# Fitting a nanobody to an acidic site on a Nudix hydrolase

How does a protein settle against a surface crowded with carboxylates? Burying these groups strips away their water, so a binder must offer other partners while accommodating the positive side chains among them. This is the problem posed by a Nudix hydrolase domain-containing protein from the Parcubacteria group.

Target sequence: MTEHKKSSAVVIFNDRGELALQLRAVHDDSFPSHWDFAAGGGIDEGEEEKQSAEREVHEELGVEVDAQFITRKHYTYQAWKPGVTRETDLWIYKVQHNGPFAPDLGEVEKIQFFGPEEIKKMMESGTKFHPEFVLTWNDGIVAKALE

Starting nanobody: QVQLQESGGGLVQAGGSLTLSCAVSGLTSSRYLLGWFRQAPGKEREFVAAIYRISSITYYTDSVKGRFTISRDNAKNTVFLQMNSLKPEDTAVYYCAAIRRRRGGFSLDELGVDYWGQGTQVTVSS

Folding the sequences together gives this model.
């Protein structure tokens, strides 16, 4: 079974070139306790992609931002639900922000800045990341956004 | 503690207008839409209208489009439903609702609602 979604994702960098990552809540019905982009979610009916990205940052992290478009990717991965393949059109944005954030603890367990080398080591050690983040990382999109 | 308090209900002639208000307190998460449901006698509670807390996007059930307008005043934590061209079929108890906006979306049915008001009666006479 294949689910099709349109989503936004936001990469947040501070002035030291570190990424903000969120840890998804333990009770999330999709990829609980996985590290993920700083913010993101489904694009609602009647919503523009940039508006969705900025809304998700505000809802999940409590800050207002002006998100800058990076790219659109089409990704396919196994959904958290058994037997479901997810195909997503992902609009990826970047934001520069040093924090602090006010995370919505109902969906975001915590948010933390990591250096890119630390993220690489986390992935190599088996730390769990949302598949969309892994795919985006492996495509070099985060590295290019840092430039 | 989250509280939703409706006001503005009453008796009105068909073709008339009413404005409902809902004062919201204790709702600290921006992860909600605010809206209105209604329950006519002998029927299930049905969705009427909703608005985001942090954007201007609105949703309406088909039977009220063009006649009802939802709006909000964030400074006063209040949401409004302007009801124009009222019909006897609009007679119902109207409930203010806080609809949970999850990362993957939300539902405009009773299952999507985390918090309800106590309801205010609207009666439209012919």
């Amino acid at each position: 079974m294949t689910e099709h979604k349109k989503s936004s994702a936001v990469v947040i960098f501070n002035d030291r070139g570190e990424l903000a990552l969120q840890l998804r809540a333990v009770h999330d019905d999709s990829f609980p306790s996985h590290w993920d982009f700083a913010a993101g979610g489904g694009i609602d009916e009647g919503e523009e992609e940039k508006q969705s990205a900025e809304r998700e940052v505000h809802e999940e992290l409590g800050v207002e931002v002006d998100a800058q478009f990076i790219t659109r990717k089409h990704y396919t991965y196994q959904a958290w639900k058994p037997g479901v393949t997810r195909e997503t059109d992902l609009w990826i944005y970047k934001v520069q922000h040093n924090g602090p954030f006010a995370p919505d603890l109902g969906e975001v367990e915590k948010i933390q800045f990591f250096g890119p080398e630390e993220i690489k080591k986390m992935m190599e050690s088996g730390t769990k990341f949302h598949p969309e983040f892994v795919l985006t990382w492996n495509d070099g999109i985060v590295a290019k956004a840092l430039e | 503690q989250v509280q939703l308090q409706e006001s503005g209900g009453g008796l009105v002639q068909a073709g008339g207008s009413l404005t409902l208000s809902c004062a919201v307190s204790g709702l600290t998460s921006s992860r909600y839409l605010l809206g209105w449901f209604r329950q006519a006698p002998g029927k299930e509670r049905e969705f009427v209208a909703a608005i985001y807390r942090i954007s201007s996007i609105t949703y309406y059930t088909d039977s009220v489009k063009g006649r009802f307008t939802i709006s909000r005043d964030n400074a006063k934590n209040t949401v409004f439903l302007q009801m124009n061209s009222l019909k006897p079929e609009d007679t119902a108890v109207y409930y203010c609702a806080a609809i949970r906006r999850r990362r993957g979306g939300f539902s405009l049915d009773e299952l999507g609602v985390d918090y309800w008001g106590q309801g205010t009666q609207v009666t439209v006479s012919s």

Numbering runs sequentially along each chain, not by an antibody scheme. All structures and effects on binding here are a model's plausible predictions, not measurements. Mutations are always in the binder, and each candidate is compared with the parent sequence, the best design up to that point.

## Across the three binding loops

Is S107I a predicted gain, loss or wash? A loss. Binder S107, in CDR3, has no steady contact with the target, yet with isoleucine there the complex cannot be modelled confidently. The contacts do not explain this, though a branched, greasy side chain might disturb the loop's shape.

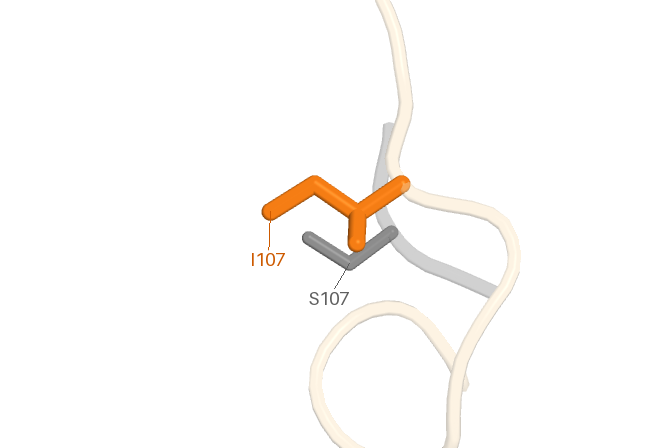
Binder S107I has no target residue close enough to draw; close-ups show the old side chain in gray, the new in orange and target residues in blue. In every panel, a dashed line is a polar contact in that particular model; the description keeps to bonds found in a majority of the models.

Is complex formation expected to be favoured or disfavoured by R31G? Disfavoured. Binder R31, in CDR1, forms salt bridges with target E56, E59, E60 and E107, despite the like charge of target R55 nearby. Glycine offers neither charge nor reach, which probably explains why no reliable binding arrangement emerges.

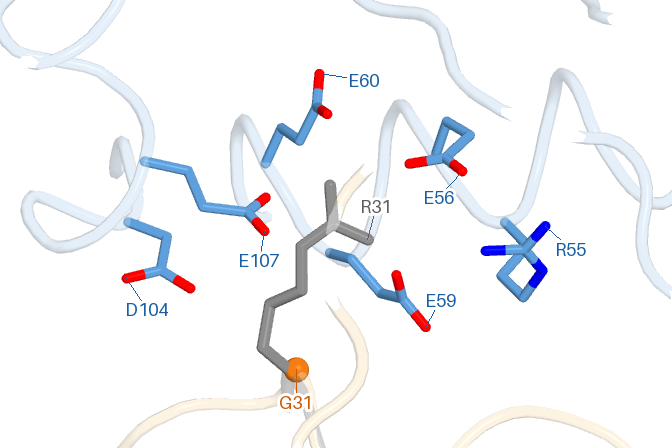
Binder R31G with target R55, E56, E59, E60 and E107.

What is the computed verdict on Y52E+R100N? Unfavourable: weaker binding. In CDR2, binder Y52 hydrogen-bonds to target D44 and rests against it and R55, while binder R100 in CDR3 only grazes target E107. The candidate's placement is uncertain. Adding an acid and removing a positive charge could both hurt at an acidic site, but their effects cannot be separated.

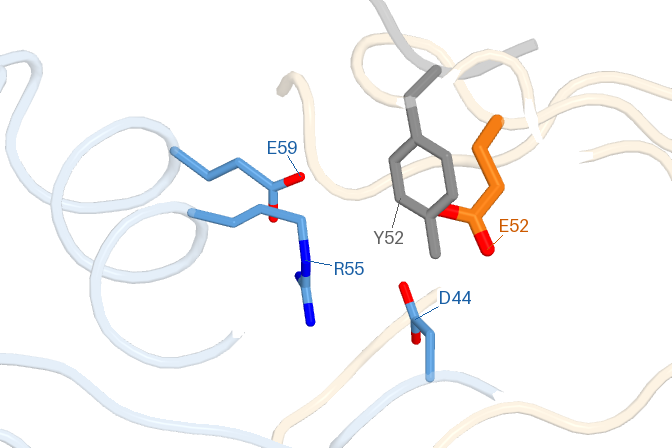
Binder Y52E with target D44, R55 and E59.

## Along the target helix from Q51 to E59

Does I57N rate as positive, negative or null for predicted affinity? Positive, most likely. Binder I57, in CDR2, lies against target E47 and Q51, whereas asparagine hydrogen-bonds to Q51. The amide plausibly suits this polar rim better than a branched hydrocarbon does. I57N enters the parent sequence.

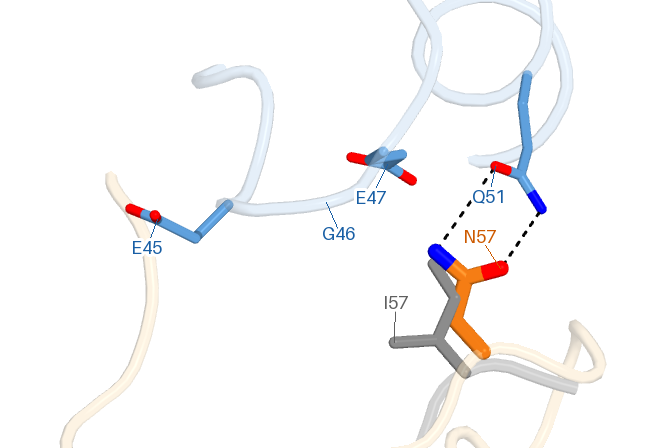
Binder I57N with target E45, G46, E47 and Q51.

Does S30L model as a gain, a loss or a wash? A gain. Binder S30, in CDR1, scarcely reaches target H58 and E59, but leucine packs against both. Even polar residues offer surfaces to cover, such as a ring face or a glutamate's methylene groups, and the added contact probably accounts for the improvement. S30L is carried forward.

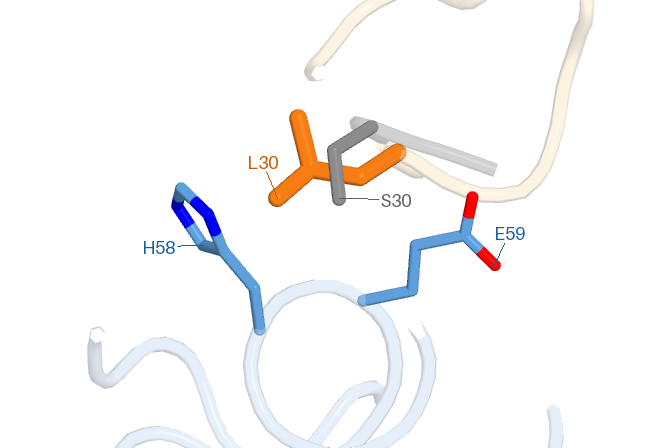
Binder S30L with target H58 and E59.

Should L30G+F106Y favour or disfavour the predicted complex? It strongly disfavours it, and no convincing pose is found. Glycine removes the side chain that covers target H58 and E59. Tyrosine adds a hydroxyl to binder F106, the CDR3 ring lying against target D44. Losing the leucine fits the previous result, but either mutation, or both, could be responsible.

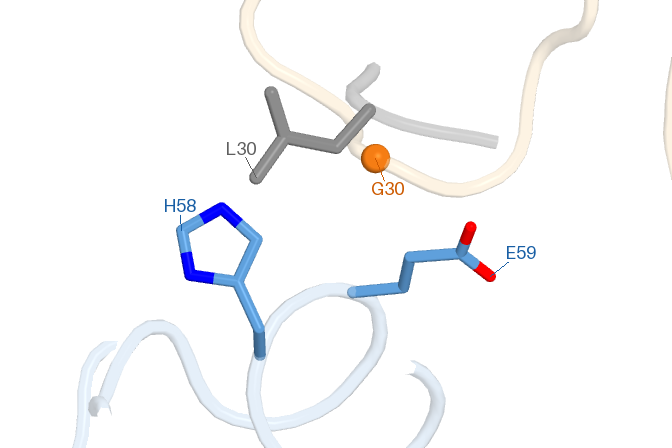
Binder L30G with target H58 and E59.

What verdict does the model give N57R? Unfavourable: weaker predicted binding. The hydrogen bond from binder N57 to target Q51 disappears. Arginine instead bonds to the backbone of target E45 and G46 and lies along G46 and E47, without forming a salt bridge. These contacts apparently do not repay the loss of Q51 and the cost of restraining a long, charged side chain.

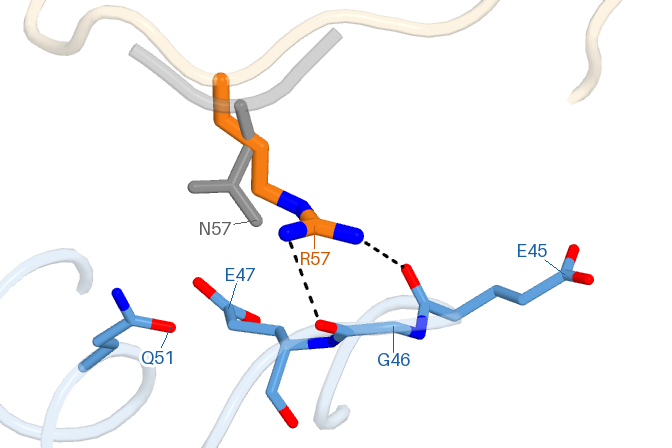
Binder N57R with target E45, G46, E47 and Q51.

Is S55R positive, negative or null for computed affinity? Null, most likely. Binder S55, in CDR2, just brushes target Q51. The new arginine hydrogen-bonds to that residue's backbone and packs against target R55, where repulsion between like charges may cancel the benefit. The parent sequence keeps its serine.

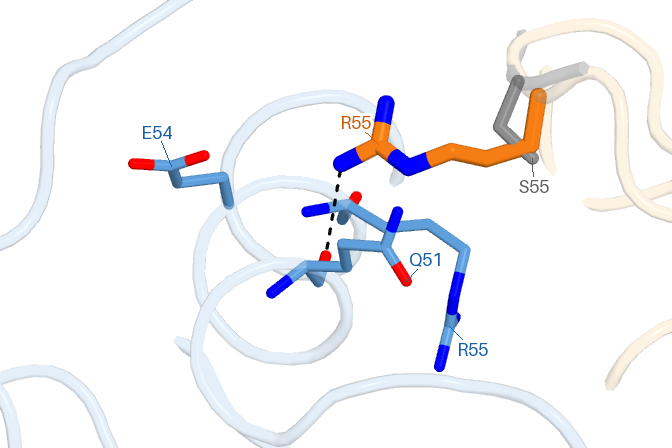
Binder S55R with target Q51, E54 and R55.

## The carboxylates around target E60

Gain, loss or wash: what is predicted for R103W? A large loss. Binder R103, in CDR3, forms salt bridges with target D28 and E60, hydrogen-bonds to Q22 and the E107 backbone, and pairs its own backbone with that of target G42. With tryptophan, the model cannot place the binder confidently. A rigid, neutral ring system is presumably a poor substitute in this polar network.

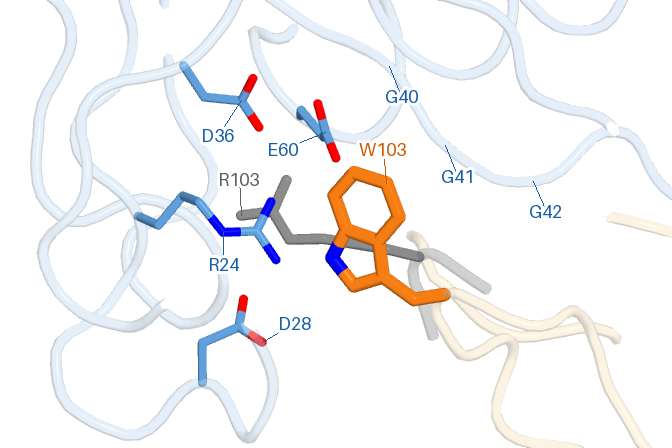
Binder R103W with target R24, D28, G40, G41, G42 and E60.

Is binding expected to be favoured or disfavoured by R31N? Heavily disfavoured, with no dependable model of the complex. Asparagine can donate hydrogen bonds, but it is short and uncharged, and cannot reproduce the salt bridges to target E56, E59, E60 and E107. Together with the glycine result, this suggests that binder position 31 needs length and positive charge.

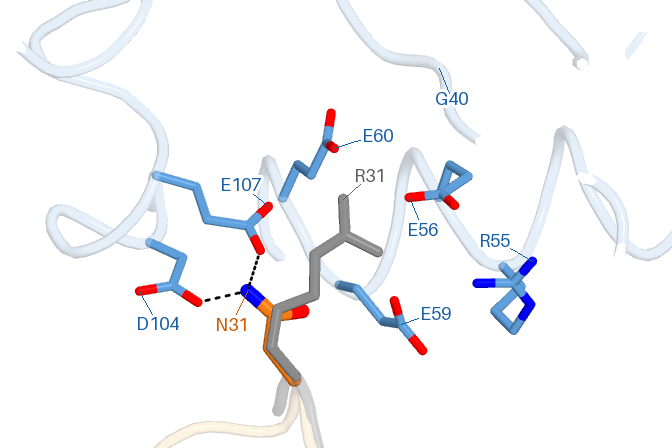
Binder R31N with target R55, E56, E59, E60 and E107.

What is the predicted binding verdict on R103L? Very unfavourable: much weaker binding. Binder R103 also packs against target R24 and E107, a role a hydrocarbon might partly fill. Leucine, however, offers nothing to the charges of target D28 and E60, and the pose is again uncertain. Greasy contact alone seems insufficient.

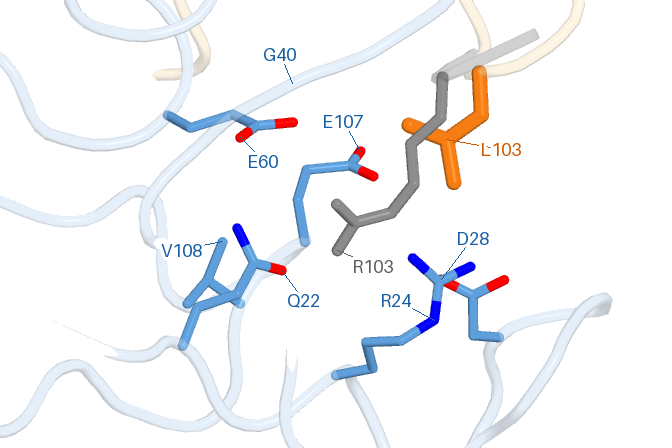
Binder R103L with target Q22, R24, D28, E60 and E107.

How does R103N rate for modelled affinity: positive, negative or null? Strongly negative, most likely. Asparagine only skims target R24 and D28, and the arginine's salt bridges and hydrogen bonds vanish. Farther away, binder S29 loses its hydrogen bond to target D104, and binder L30 comes off target H58. With aromatic, aliphatic and polar replacements all faring badly, R103 appears to anchor the wider interface through its charge and reach.

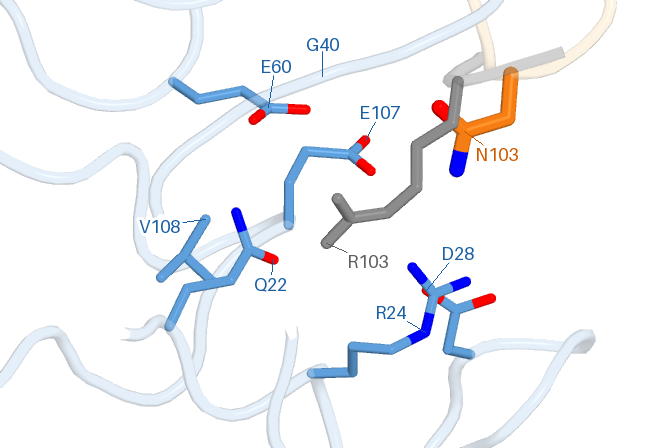
Binder R103N with target Q22, R24, D28, E60 and E107.

## Around the target's D44 loop and the outer contacts

Does G104D+F106L compute as a gain, a loss or a wash? A wash. In CDR3, binder G104 makes a backbone hydrogen bond to target K5, and aspartate trades this for a salt bridge with target R86. Leucine at binder position 106 still lies against target D44, as phenylalanine does. Exchanging comparable contacts may explain the even result, and the parent sequence stands.

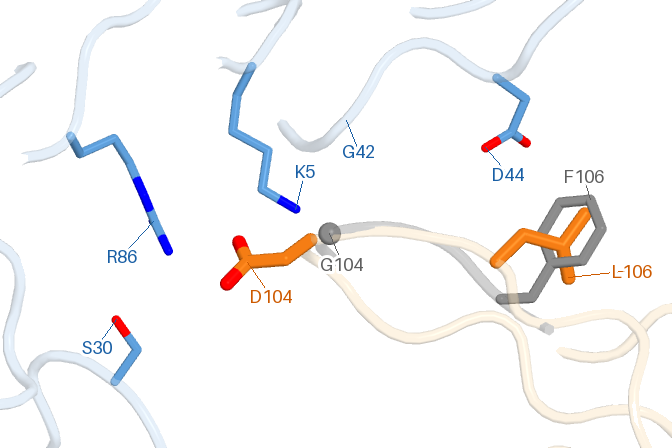
Binder G104D+F106L with target K5, G42, D44 and R86.

Is the modelled complex favoured or disfavoured by Y59F? Disfavoured. Binder Y59, in CDR2, hydrogen-bonds to the backbone of target E45, while phenylalanine makes only glancing contact there. Since the side chains differ only by a hydroxyl, the lost hydrogen bond is the likely cause.

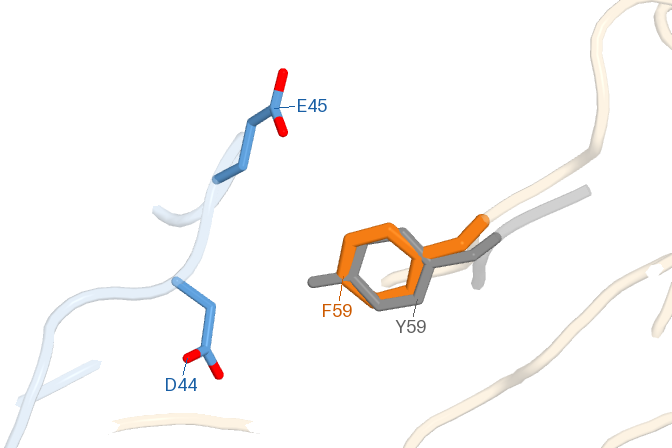
Binder Y59F with target D44 and E45.

What is the expected verdict on N57M+G104D? Favourable: stronger binding. Methionine gives up asparagine's hydrogen bond but spreads across target G46, E47 and Q51, and binder D104 again swaps the backbone bond to target K5 for a salt bridge with target R86. An unbranched, neutral chain may follow this rim well while keeping the Q51 contact that arginine loses. Neither mutation is tested alone, so the credit belongs to the pair, and both join the parent sequence.

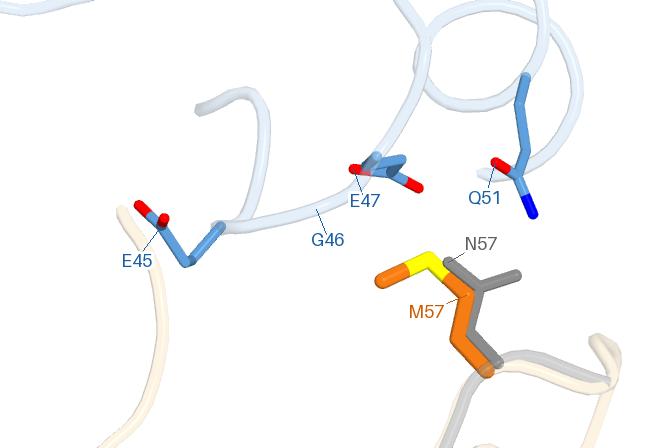
Binder N57M with target E45, G46, E47 and Q51.

Is R53L+F106L positive, negative or null for predicted affinity? Null, most likely. Binder position 53, in CDR2, makes no steady target contact with either side chain, and leucine at 106 only brushes target D44. Elsewhere, binder D104 gains a salt bridge with target K5, while binder M57 slips off target Q51. These shifts may offset one another, and neither mutation is kept.

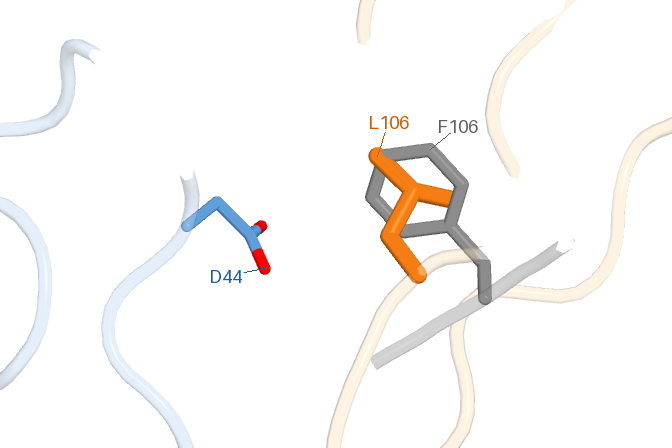
Binder F106L with target D44.

On its own, is R53L a computed gain, loss or wash? A wash. Neither side chain engages the target consistently, and although neighbouring binder I54 loses its packing against target R55, the overall prediction hardly moves. This positive charge seems dispensable, probably because it has no partner on the target. The parent sequence is unchanged.

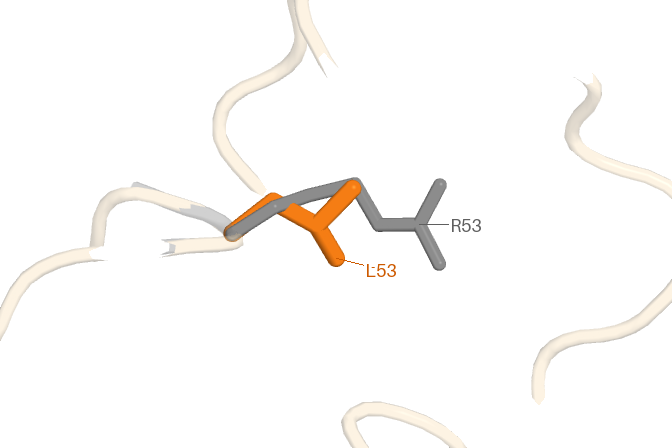
Binder R53L, with no target residue near enough to be drawn.

Is complex formation predicted to be favoured or disfavoured by S29Q? Disfavoured. Binder S29, in CDR1, hydrogen-bonds to target D104, which glutamine only grazes. The longer side chain probably carries its polar end past the spot where serine's hydroxyl fits, so the serine stays.

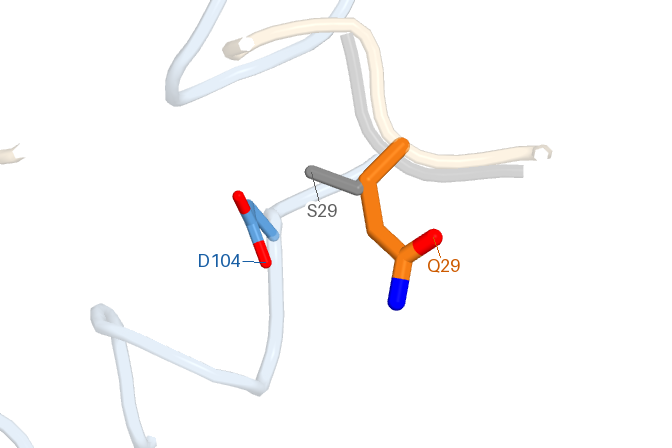
Binder S29Q with target D104.

## What this target wants from a binder

The best design carries S30L+I57M+G104D relative to the start. It is predicted to bind far better than the starting nanobody, and its interface is modelled with confidence.

Final sequence: QVQLQESGGGLVQAGGSLTLSCAVSGLTSLRYLLGWFRQAPGKEREFVAAIYRISSMTYYTDSVKGRFTISRDNAKNTVFLQMNSLKPEDTAVYYCAAIRRRRDGFSLDELGVDYWGQGTQVTVSS

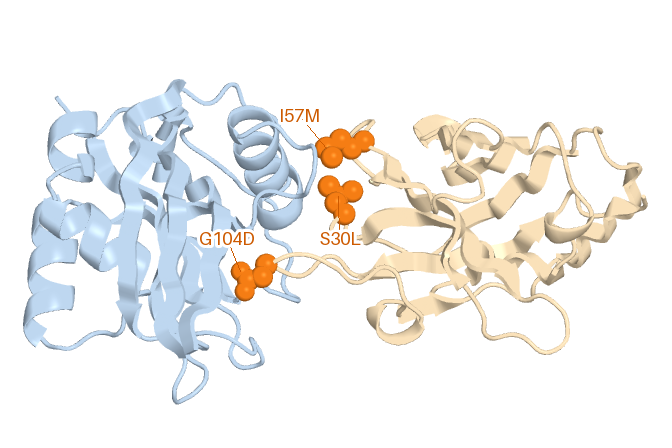
The whole final complex, with the target in pale blue, the binder in pale orange and the side chains that differ from the start as orange spheres.

Above all, the predictions favour long, positive side chains at binder positions 31 and 103, where arginines reach the carboxylates around target E60. Binder R101 adds salt bridges to target D44 and E56, and binder I54 rests on the target helix, though neither is tested by mutation.

Around this centre, the models prefer a small hydroxyl at binder position 29, leucine at 30 against target E59, and tyrosine at 59 for the target E45 backbone. They also favour methionine at binder position 57 along target G46, E47 and Q51, together with aspartate at 104 facing target R86. Binder Y52 and F106 cover target D44; the tyrosine is replaced only in an unfavourable pair, while leucine appears tolerated at 106.

The predictions argue against neutral replacements for binder R31 or R103, against removing or displacing the hydroxyls of binder Y59 and S29, and against isoleucine at binder position 107. Extra arginine on the rim brings no predicted benefit at binder position 55 and a loss at 57. Even on this acidic surface, positive charge seems to pay where it meets a carboxylate directly.